The target is the NTF2-related export protein from Chaetomiaceae.

Target sequence: MDNPQVQGVVSQFLEHYYTTLDTDRSRLGPLYRENSTLTFSGGKEPGTPQTGTTEIVKKLVELPFQKLEHNLKELRIDVQLSPNNGILILVTGDLKVDGGDYPLPFSQIFQLFQDPAGQWFLFNDIFRLLI

Starting antibody Fv, with the heavy chain (HC) and light chain (LC) each numbered sequentially: VH: EVQLLESGGGLVQPGGSLRLSCAASGFTFSKHALGWVRQAPGKGLEWVSSITEGRGITYYADSVKGRFTISRDNSKNTLYLQMNSLRAEDTAVYYCAKLQLFGDEDADGYWGQGTLVTVSS VL: DIQMTQSPSSLSASVGDRVTITCRASQYVFFPVNWYQQKPGKAPKLLIYSTSTLASGVPSRFSGSGSGTDFTLTISSLQPEDFATYYCQQEDFSGYTFGQGTKVEIK

Folding the sequences together gives this model.
């Protein structure tokens, strides 16, 4: 699978991910598996990795934000193919928190793989606010 | 039991407007994505519009974008479709649907009986 | 936009036949596929979701498979109640698009 063929997969994934994150992030669980890892860093210190669907969703739901708003039109997206027919995605952009006036810059790395049934899932998820 | 009851269809002239309603029961309305799917006489199913739970983000098929508006009133468990600038090709049975989406563990995909919209001079 | 193209558009078959219907996406897709059955004058009924999971009450003679761009619905032994039109549909609320349908008729 080459870069032109994966653009549709990446586009659909990112719209789904950020739409779900911004509307009901408790529904992100189906994207993850028991061997998935999320690291969420909201400051200068590195975040603590969370492993498995339950711990990942718990981390996302317990974030100290009531409302997130990602600017989907202004995302900058870089894509590389990775071993085992995986897709590595770098996202940079801005988000608003709790109706705030300032957009906050962020970066996020996603690693997608297909499971044995051919369904895409999020293997690695690294999020960092750039503050 | 999931129930979806469409209303508001009828005969309208080209350029006219109609507002479809869908009364929902049997599930937690505000927690589910909903949509409109239409079927022209003798033709296949055509997705028209969707609206998410929570923030109510809306999506439209290209054929209706700018003319149709989907909305929901979670306090009344009702989905709406405002159809403006109607054309002959909008003639169809319009179904309200509780969408079957990625990540749903239960078998959703429930549909109403449909309401007929006829656009004719 | 991703278009879903079903093949064939119609087919004639006898009770007991094995029937295969295919659905091809215009590009590689992230989302799995649903299958619906529709009889004349009725609303569509969900048969399969997540590409291969049978909906409640759907007989085991129905099966679904596929990934990437190619998805199939198979009826292993066609029954009189299976004569209907079948639609594939992608599990994406931002593009909840349907294939054009496949009509299965009595031979």
């Amino acid at each position: 699978m080459d870069n032109p063929q994966v653009q549709g997969v990446v586009s659909q994934f990112l719209e789904h991910y950020y739409t779900t994150l911004d509307t009901d992030r408790s529904r992100l669980g189906p994207l993850y598996r028991e061997n998935s890892t999320l690291t969420f860093s909201g400051g200068k210190e590195p975040g603590t990795p969370q492993t498995g669907t339950t711990e990942i969703v718990k981390k996302l739901v317990e974030l100290p934000f009531q409302k997130l708003e990602h600017n989907l039109k202004e995302l900058r997206i870089d894509v590389q193919l990775s071993p085992n027919n995986g897709i590595l995605i770098l996202v940079t952009g801005d988000l608003k928190v709790d109706g705030g006036d300032y957009p906050l810059p962020f970066s996020q790395i996603f690693q997608l793989f297909q499971d044995p049934a051919g369904q895409w899932f999020l293997f690695n998820d690294i999020f960092r606010l750039l503050i | 039991e999931v129930q979806l009851l469409e209303s508001g269809g009828g005969l309208v002239q080209p350029g006219g407007s109609l507002r479809l309603s869908c009364a929902a029961s049997g599930f937690t309305f505000s927690k589910h994505a909903l949509g409109w799917v239409r079927q022209a006489p003798g033709k296949g199913l055509e997705w028209v519009s969707s609206i998410t739970e929570g923030r109510g983000i809306t999506y439209y098929a290209d054929s209706v974008k700018g003319r149709f508006t989907i909305s929901r009133d979670n306090s009344k468990n009702t989905l709406y479709l405002q159809m403006n600038s109607l054309r002959a090709e909008d003639t169809a049975v319009y179904y309200c649907a509780k969408l079957q989406l990625f990540g749903d563990e239960d078998a959703d995909g429930y549909w109403g009986q449909g309401t007929l919209v006829t656009v004719s001079s | 936009d991703i278009q879903m193209t079903q093949s064939p558009s119609s087919l004639s078959a006898s009770v007991g036949d094995r029937v295969t219907i295919t659905c091809r996406a215009s590009q590689y897709v992230f989302f799995p596929v649903n299958w619906y059955q529709q009889k004349p004058g009725k609303a569509p009924k969900l048969l399969i979701y997540s590409t291969s999971t049978l909906a409640s009450g759907v007989p085991s003679r129905f099966s679904g498979s596929g990934s990437g761009t190619d998805f199939t619905l198979t009826i292993s032994s066609l029954q009189p109640e299976d004569f209907a039109t079948y639609y594939c549909q992608q599990e994406d609320f931002s593009g909840y698009t349907f294939g054009q349908g496949t009509k299965v008729e009595i031979k």

Nothing here rests on binding measurements, and every structure and effect is a prediction.

In this model, round 1's HC Arg55Tyr/LC Phe30Tyr appears to leave the binder far worse at binding the target. HC Arg55 in CDR-H2 only grazes the target's Asp22 and Thr23, but LC Phe30 in CDR-L1 nestles among target Val9, Gln12, Phe13, Leu31 and Trp120 and makes a backbone hydrogen bond with Gln12. The variant cannot be placed reliably. A hydroxyl pushed into that greasy patch is a plausible cause, though the HC mutation could also contribute. The starting design remains the running best.

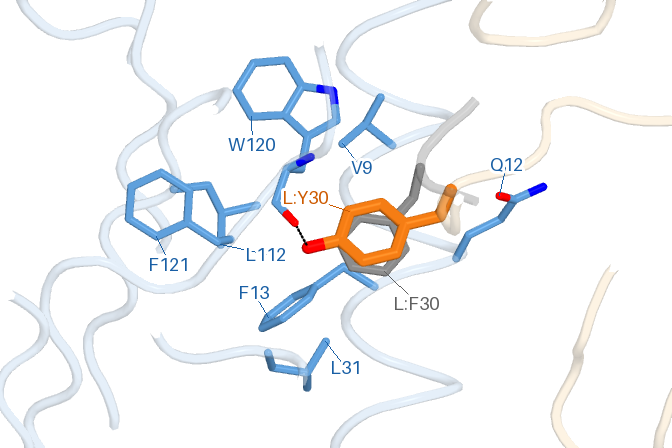
LC Phe30Tyr among target Val9, Gln12, Phe13, Leu31 and Trp120, with the old side chain gray, the new one orange and target residues blue. Only one of the repeated predictions is pictured each time, with dashes for its possible hydrogen bonds; some don't hold up in repeat predictions, and the text doesn't count them.

Under HC Tyr59Asn/LC Ser50Val in round 2, predicted affinity holds roughly steady. HC position 59 in CDR-H2 gives up a faint contact with target Thr19, while LC position 50 in CDR-L2 trades a backbone hydrogen bond with target Gln119 for a light touch. Neither contact seems essential, and the pair is not kept.

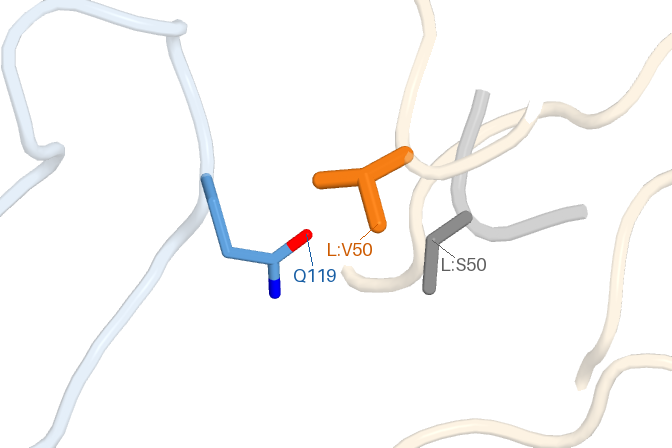
LC Ser50Val beside target Gln119.

Put simply, round 3's HC Tyr59Trp/LC Phe31Tyr is predicted to make this binder stick much less tightly. Beforehand, LC Phe31 in CDR-L1 rests against the target's helical His16, and HC Tyr59 skims target Thr19. Afterwards there is no trustworthy bound structure. Both side chains grow, so crowding is possible, but I can't assign it to either. Both are dropped.

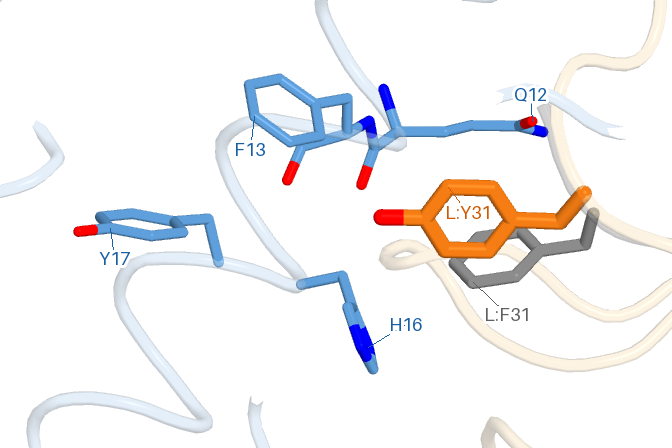
LC Phe31Tyr laid onto the earlier design's pose, near target Gln12, Phe13, His16 and Tyr17.

Introduce LC Val29Leu in round 4 and what you get is an improvement in predicted binding. Both residues just brush target Val9, Gln12 and Trp120, so the contacts don't explain the gain. Leucine may support CDR-L1 better, helping to present the aromatic rings on either side of it. This becomes the running best.

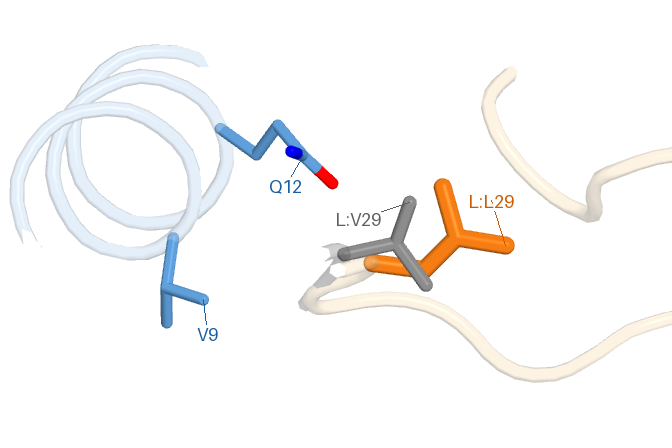
LC Val29Leu near target Val9 and Gln12.

For modelled binding, round 5's LC Tyr28Asn/LC Phe93Trp is detrimental. LC Tyr28 lies against target Met1 and Gln5 and has a backbone hydrogen bond with Gln12, whereas the smaller asparagine keeps only Gln5. In CDR-L3, LC Phe93 leans on target Thr19, and tryptophan meets His16 instead. Either the reduced coverage or the relocated ring could be costly, and neither mutation carries forward.

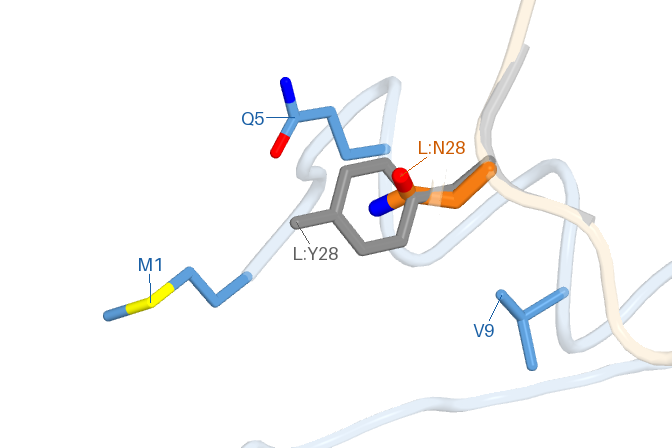
LC Tyr28Asn beside target Met1, Gln5 and Val9.

Round 6's HC Ile57Ala appears to leave the modelled binder about as good at binding as before. The CDR-H2 isoleucine sits against target Thr23, which alanine hardly reaches. That hydrophobic contact seems to be worth little here. The running best keeps its isoleucine.

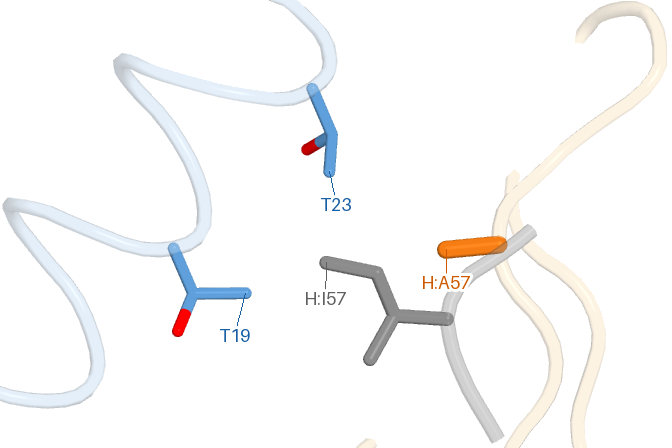
HC Ile57Ala near target Thr19 and Thr23.

Under LC Leu29Ser/LC Phe31Tyr in round 7, computed affinity goes down sharply. In the running best, LC Leu29 skirts target Val9, Gln12 and Trp120, and LC Phe31 presses against target Gln12 and His16. The variant yields no dependable pose. A small polar serine might undermine the loop, or the added hydroxyl might fit poorly. Both are discarded.

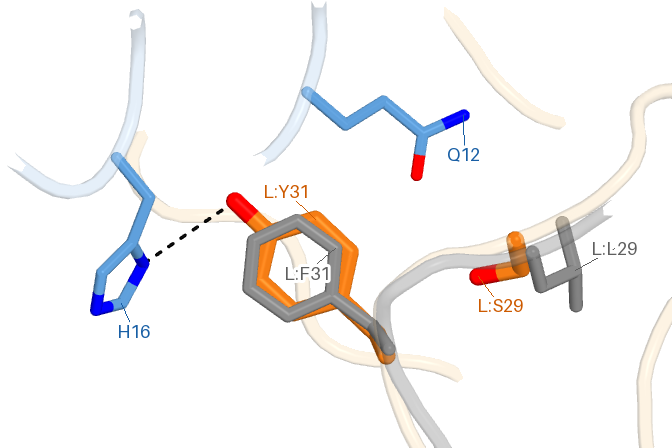
LC Leu29Ser/LC Phe31Tyr with target Gln12 and His16.

Round 8's LC Phe93Pro is expected to make the binder stick far less tightly. It removes the ring lying against target Thr19, and the complex can no longer be modelled with confidence. Proline also restricts the backbone, so the lost contact or a reshaped CDR-L3 could be responsible in this background. The running best is unchanged.

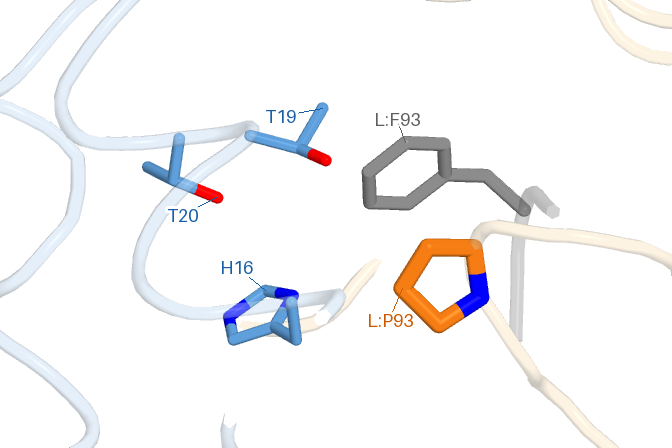
LC Phe93Pro laid onto the earlier design's pose, near target His16, Thr19 and Thr20.

Introduce HC Leu101Tyr/LC Asp92Arg in round 9 and predicted binding improves. In CDR-H3, HC Leu101 scarcely meets the target's loop residue Arg27, whereas tyrosine lies against it and hydrogen bonds to it. In CDR-L3, LC Asp92 has no stable partner, but arginine forms a salt bridge with target Glu15, replacing a like charge with a complementary one. Meanwhile, HC Asp104 loses its salt bridge to target Arg27, and LC Phe93 leaves target Thr19. The new interactions apparently outweigh those losses, though their separate shares are unknown. Both mutations join the running best.

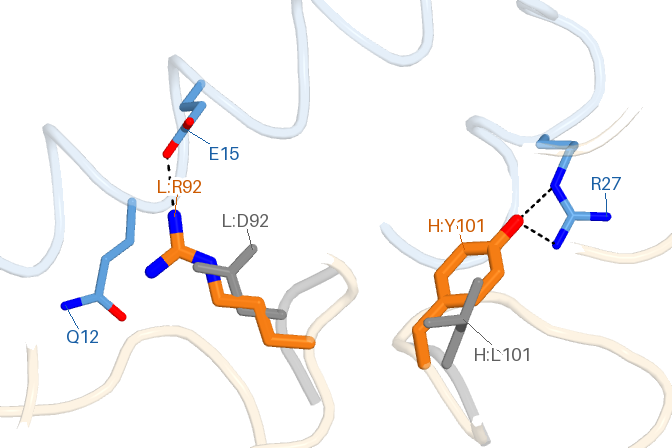
HC Leu101Tyr/LC Asp92Arg with target Gln12, Glu15 and Arg27.

HC Gly103Asp, in round 10, is detrimental to predicted binding. The CDR-H3 glycine only grazes target Pro30, while aspartate contacts both Pro30 and Arg27 and forms a salt bridge with the latter. HC Glu53 also settles against target Asp24, and LC Ser94 gains a hydrogen bond to target Glu15. These added contacts don't account for a decline. Perhaps the loop needs glycine's flexibility, or bringing the two acids together is costly. Glycine stays.

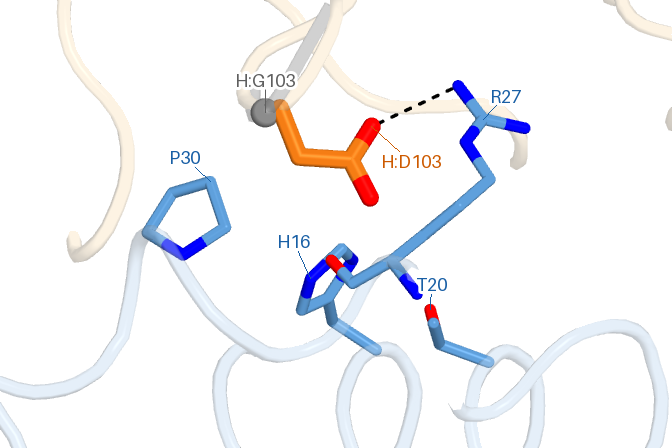
HC Gly103Asp near target His16, Thr20, Arg27 and Pro30.

In the model, round 11's HC Asp104Val/LC Phe31Tyr appears to leave the binder worse at binding. HC Asp104 has no lasting target contact by now, and valine merely brushes target Arg27. LC Tyr31 keeps target His16 and adds Gln12. Elsewhere, LC Phe30 gains target His16 and LC Ser94 bonds to target Glu15, but HC Ile57 loses its hold on target Thr23. So tyrosine can fit at LC position 31. It has accompanied a predicted decline each time, though never alone, which makes it only a suspect. The pair is dropped.

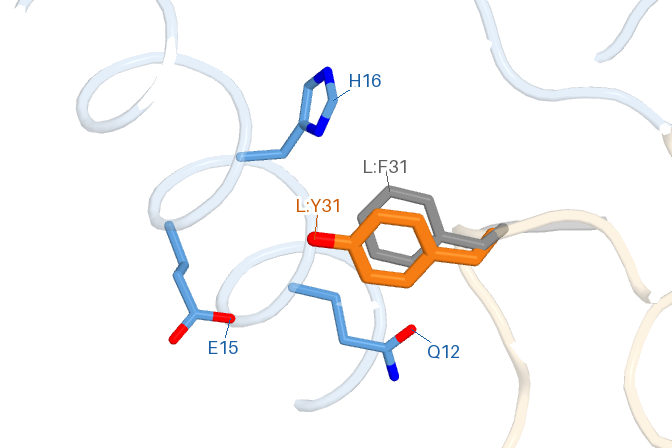
LC Phe31Tyr beside target Gln12, Glu15 and His16.

Under LC Tyr28His/LC Leu29Lys in round 12, expected affinity goes down. Histidine retains the contact with target Gln5 and the backbone bond with Gln12, and adds a hydrogen bond to Gln5, but loses Met1. Lysine still skims target Gln12 and Trp120 but no longer Val9. The smaller ring or a charge in place of leucine may cost more than the new bond returns. Neither is kept.

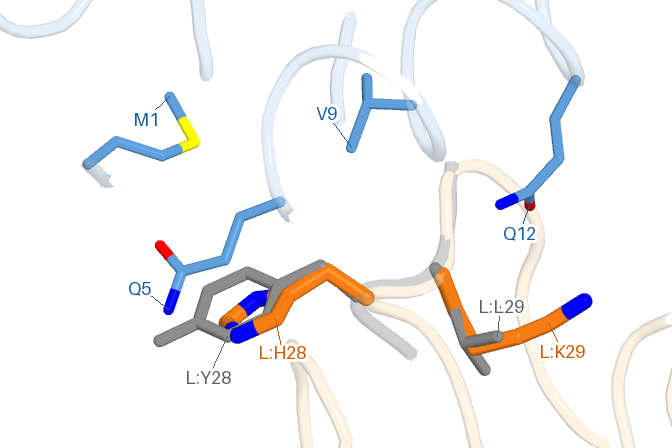
LC Tyr28His/LC Leu29Lys near target Met1, Gln5, Val9 and Gln12.

Put simply, round 13's HC Phe102Val/LC Leu29Tyr makes the modelled binder stick much less tightly. HC Phe102 in CDR-H3 covers the target's hydrophobic Pro30 and Leu31, while valine contacts His16 instead. LC Tyr29 keeps only a slight touch on target Gln12. The whole pose moves: LC Tyr28 swaps target Met1 for Trp120, LC Phe93 regains target Thr19, LC Ser94 bonds to target Glu15, and HC Ile57 leaves target Thr23. Either a lost hydrophobic anchor or a crowded CDR-L1 could be the cause. The running best stands.

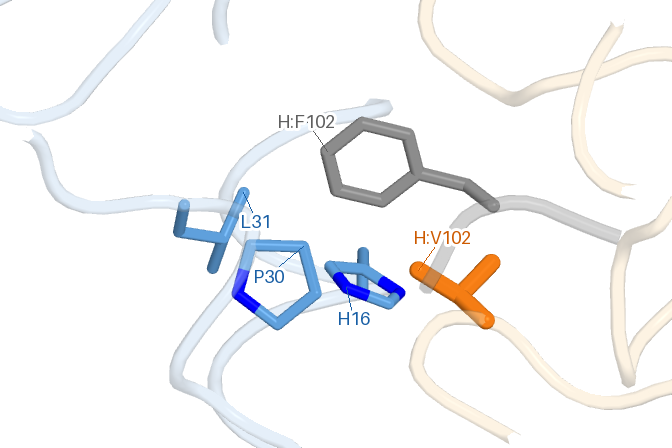
HC Phe102Val with target His16, Pro30 and Leu31.

Introduce LC Leu29Phe alone in round 14 and you get a large decline in predicted binding. Like tyrosine, phenylalanine grazes only target Gln12, losing leucine's light contacts with Val9 and Trp120. I infer that this position wants an aliphatic side chain of a particular size, and that a ring disturbs the loop. It also means round 13 can't simply be blamed on HC Phe102Val. Leucine is retained.

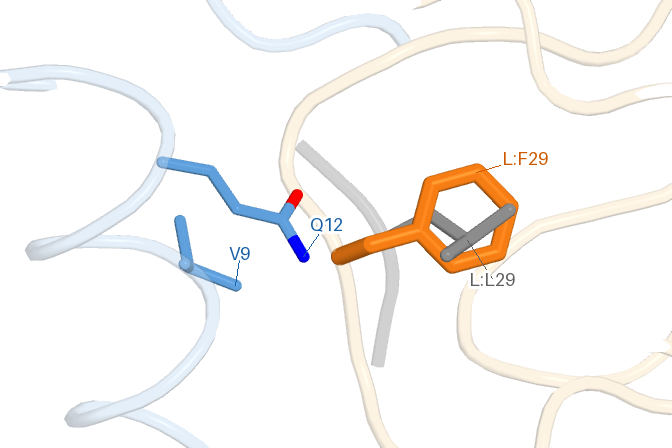
LC Leu29Phe near target Val9 and Gln12.

For predicted binding, round 15's HC Glu53Gly/LC Phe93Pro is beneficial. HC Glu53 in CDR-H2 lies against target Arg27 and forms a salt bridge with it, while glycine only brushes Arg27 and Asp24. HC Arg55 now rests against target Asp24 with a backbone hydrogen bond, and HC Ile57 gains target Thr20, although LC Tyr28 loses target Met1. Removing an acid that started out close to Asp24 may let CDR-H2 settle in.

LC Pro93 meets target His16, where phenylalanine had no steady contact left. That may be why the mutation is tolerated now, unlike in round 8, when the ring still engaged target Thr19. Neither mutation can take sole credit, and both are kept.

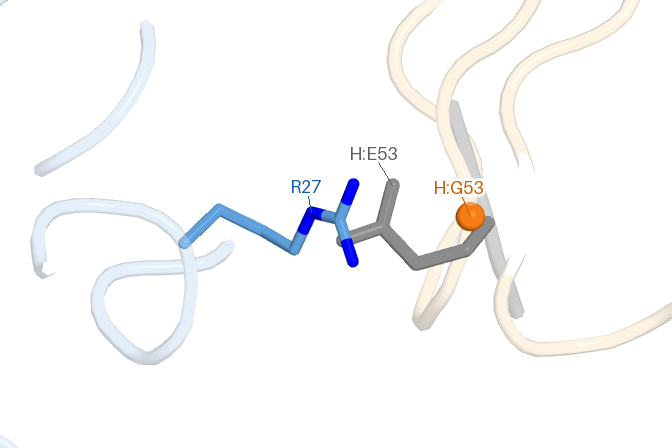
HC Glu53Gly beside target Arg27, with the old binder laid onto the new pose.

That design is the overall best, carrying HC Glu53Gly/HC Leu101Tyr/LC Val29Leu/LC Asp92Arg/LC Phe93Pro. It is predicted to bind far better than the start, with a confidently modelled interface.

Final sequence: VH: EVQLLESGGGLVQPGGSLRLSCAASGFTFSKHALGWVRQAPGKGLEWVSSITGGRGITYYADSVKGRFTISRDNSKNTLYLQMNSLRAEDTAVYYCAKLQYFGDEDADGYWGQGTLVTVSS VL: DIQMTQSPSSLSASVGDRVTITCRASQYLFFPVNWYQQKPGKAPKLLIYSTSTLASGVPSRFSGSGSGTDFTLTISSLQPEDFATYYCQQERPSGYTFGQGTKVEIK

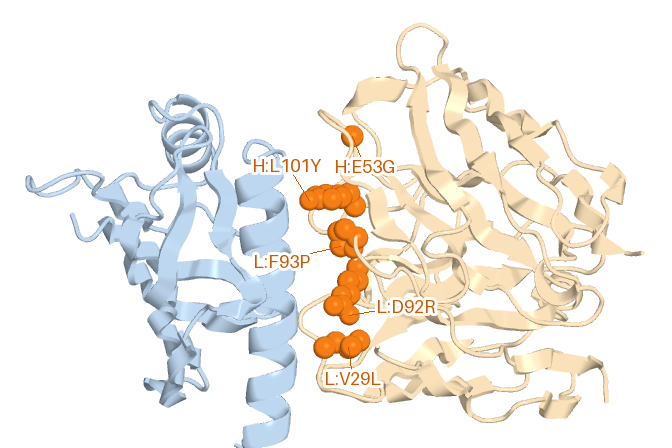
The whole final complex, with the target pale blue, the binder pale orange and side chains that differ from the start as orange spheres.

Against this target, the predictions favor aromatic coverage of a largely helical surface. LC Phe30 occupies the patch around target Val9, Phe13, Leu31 and Trp120, LC Tyr28 covers target Gln5 and Val9, LC Phe31 meets target His16, and HC Phe102 spans target His16, Pro30 and Leu31. The clearest single-mutation preferences are leucine at LC position 29 and glycine over aspartate at HC position 103.

Around that core, the predictions favor LC Arg92 opposite target Glu15, HC Tyr101 bonding to the backbone of target Arg27, and HC Gly53 near target Asp24 together with LC Pro93, all supported as pairs of mutations. HC positions 57 and 59 and LC position 50 tolerated some substitutions. The models argue against rings at LC position 29 and, less firmly, against polar residues there, added hydroxyls at LC positions 30 and 31, and smaller side chains at LC position 28. They also give no reason to chase salt bridges with target Arg27, since predicted binding falls when one is added and rises in the rounds that give one up.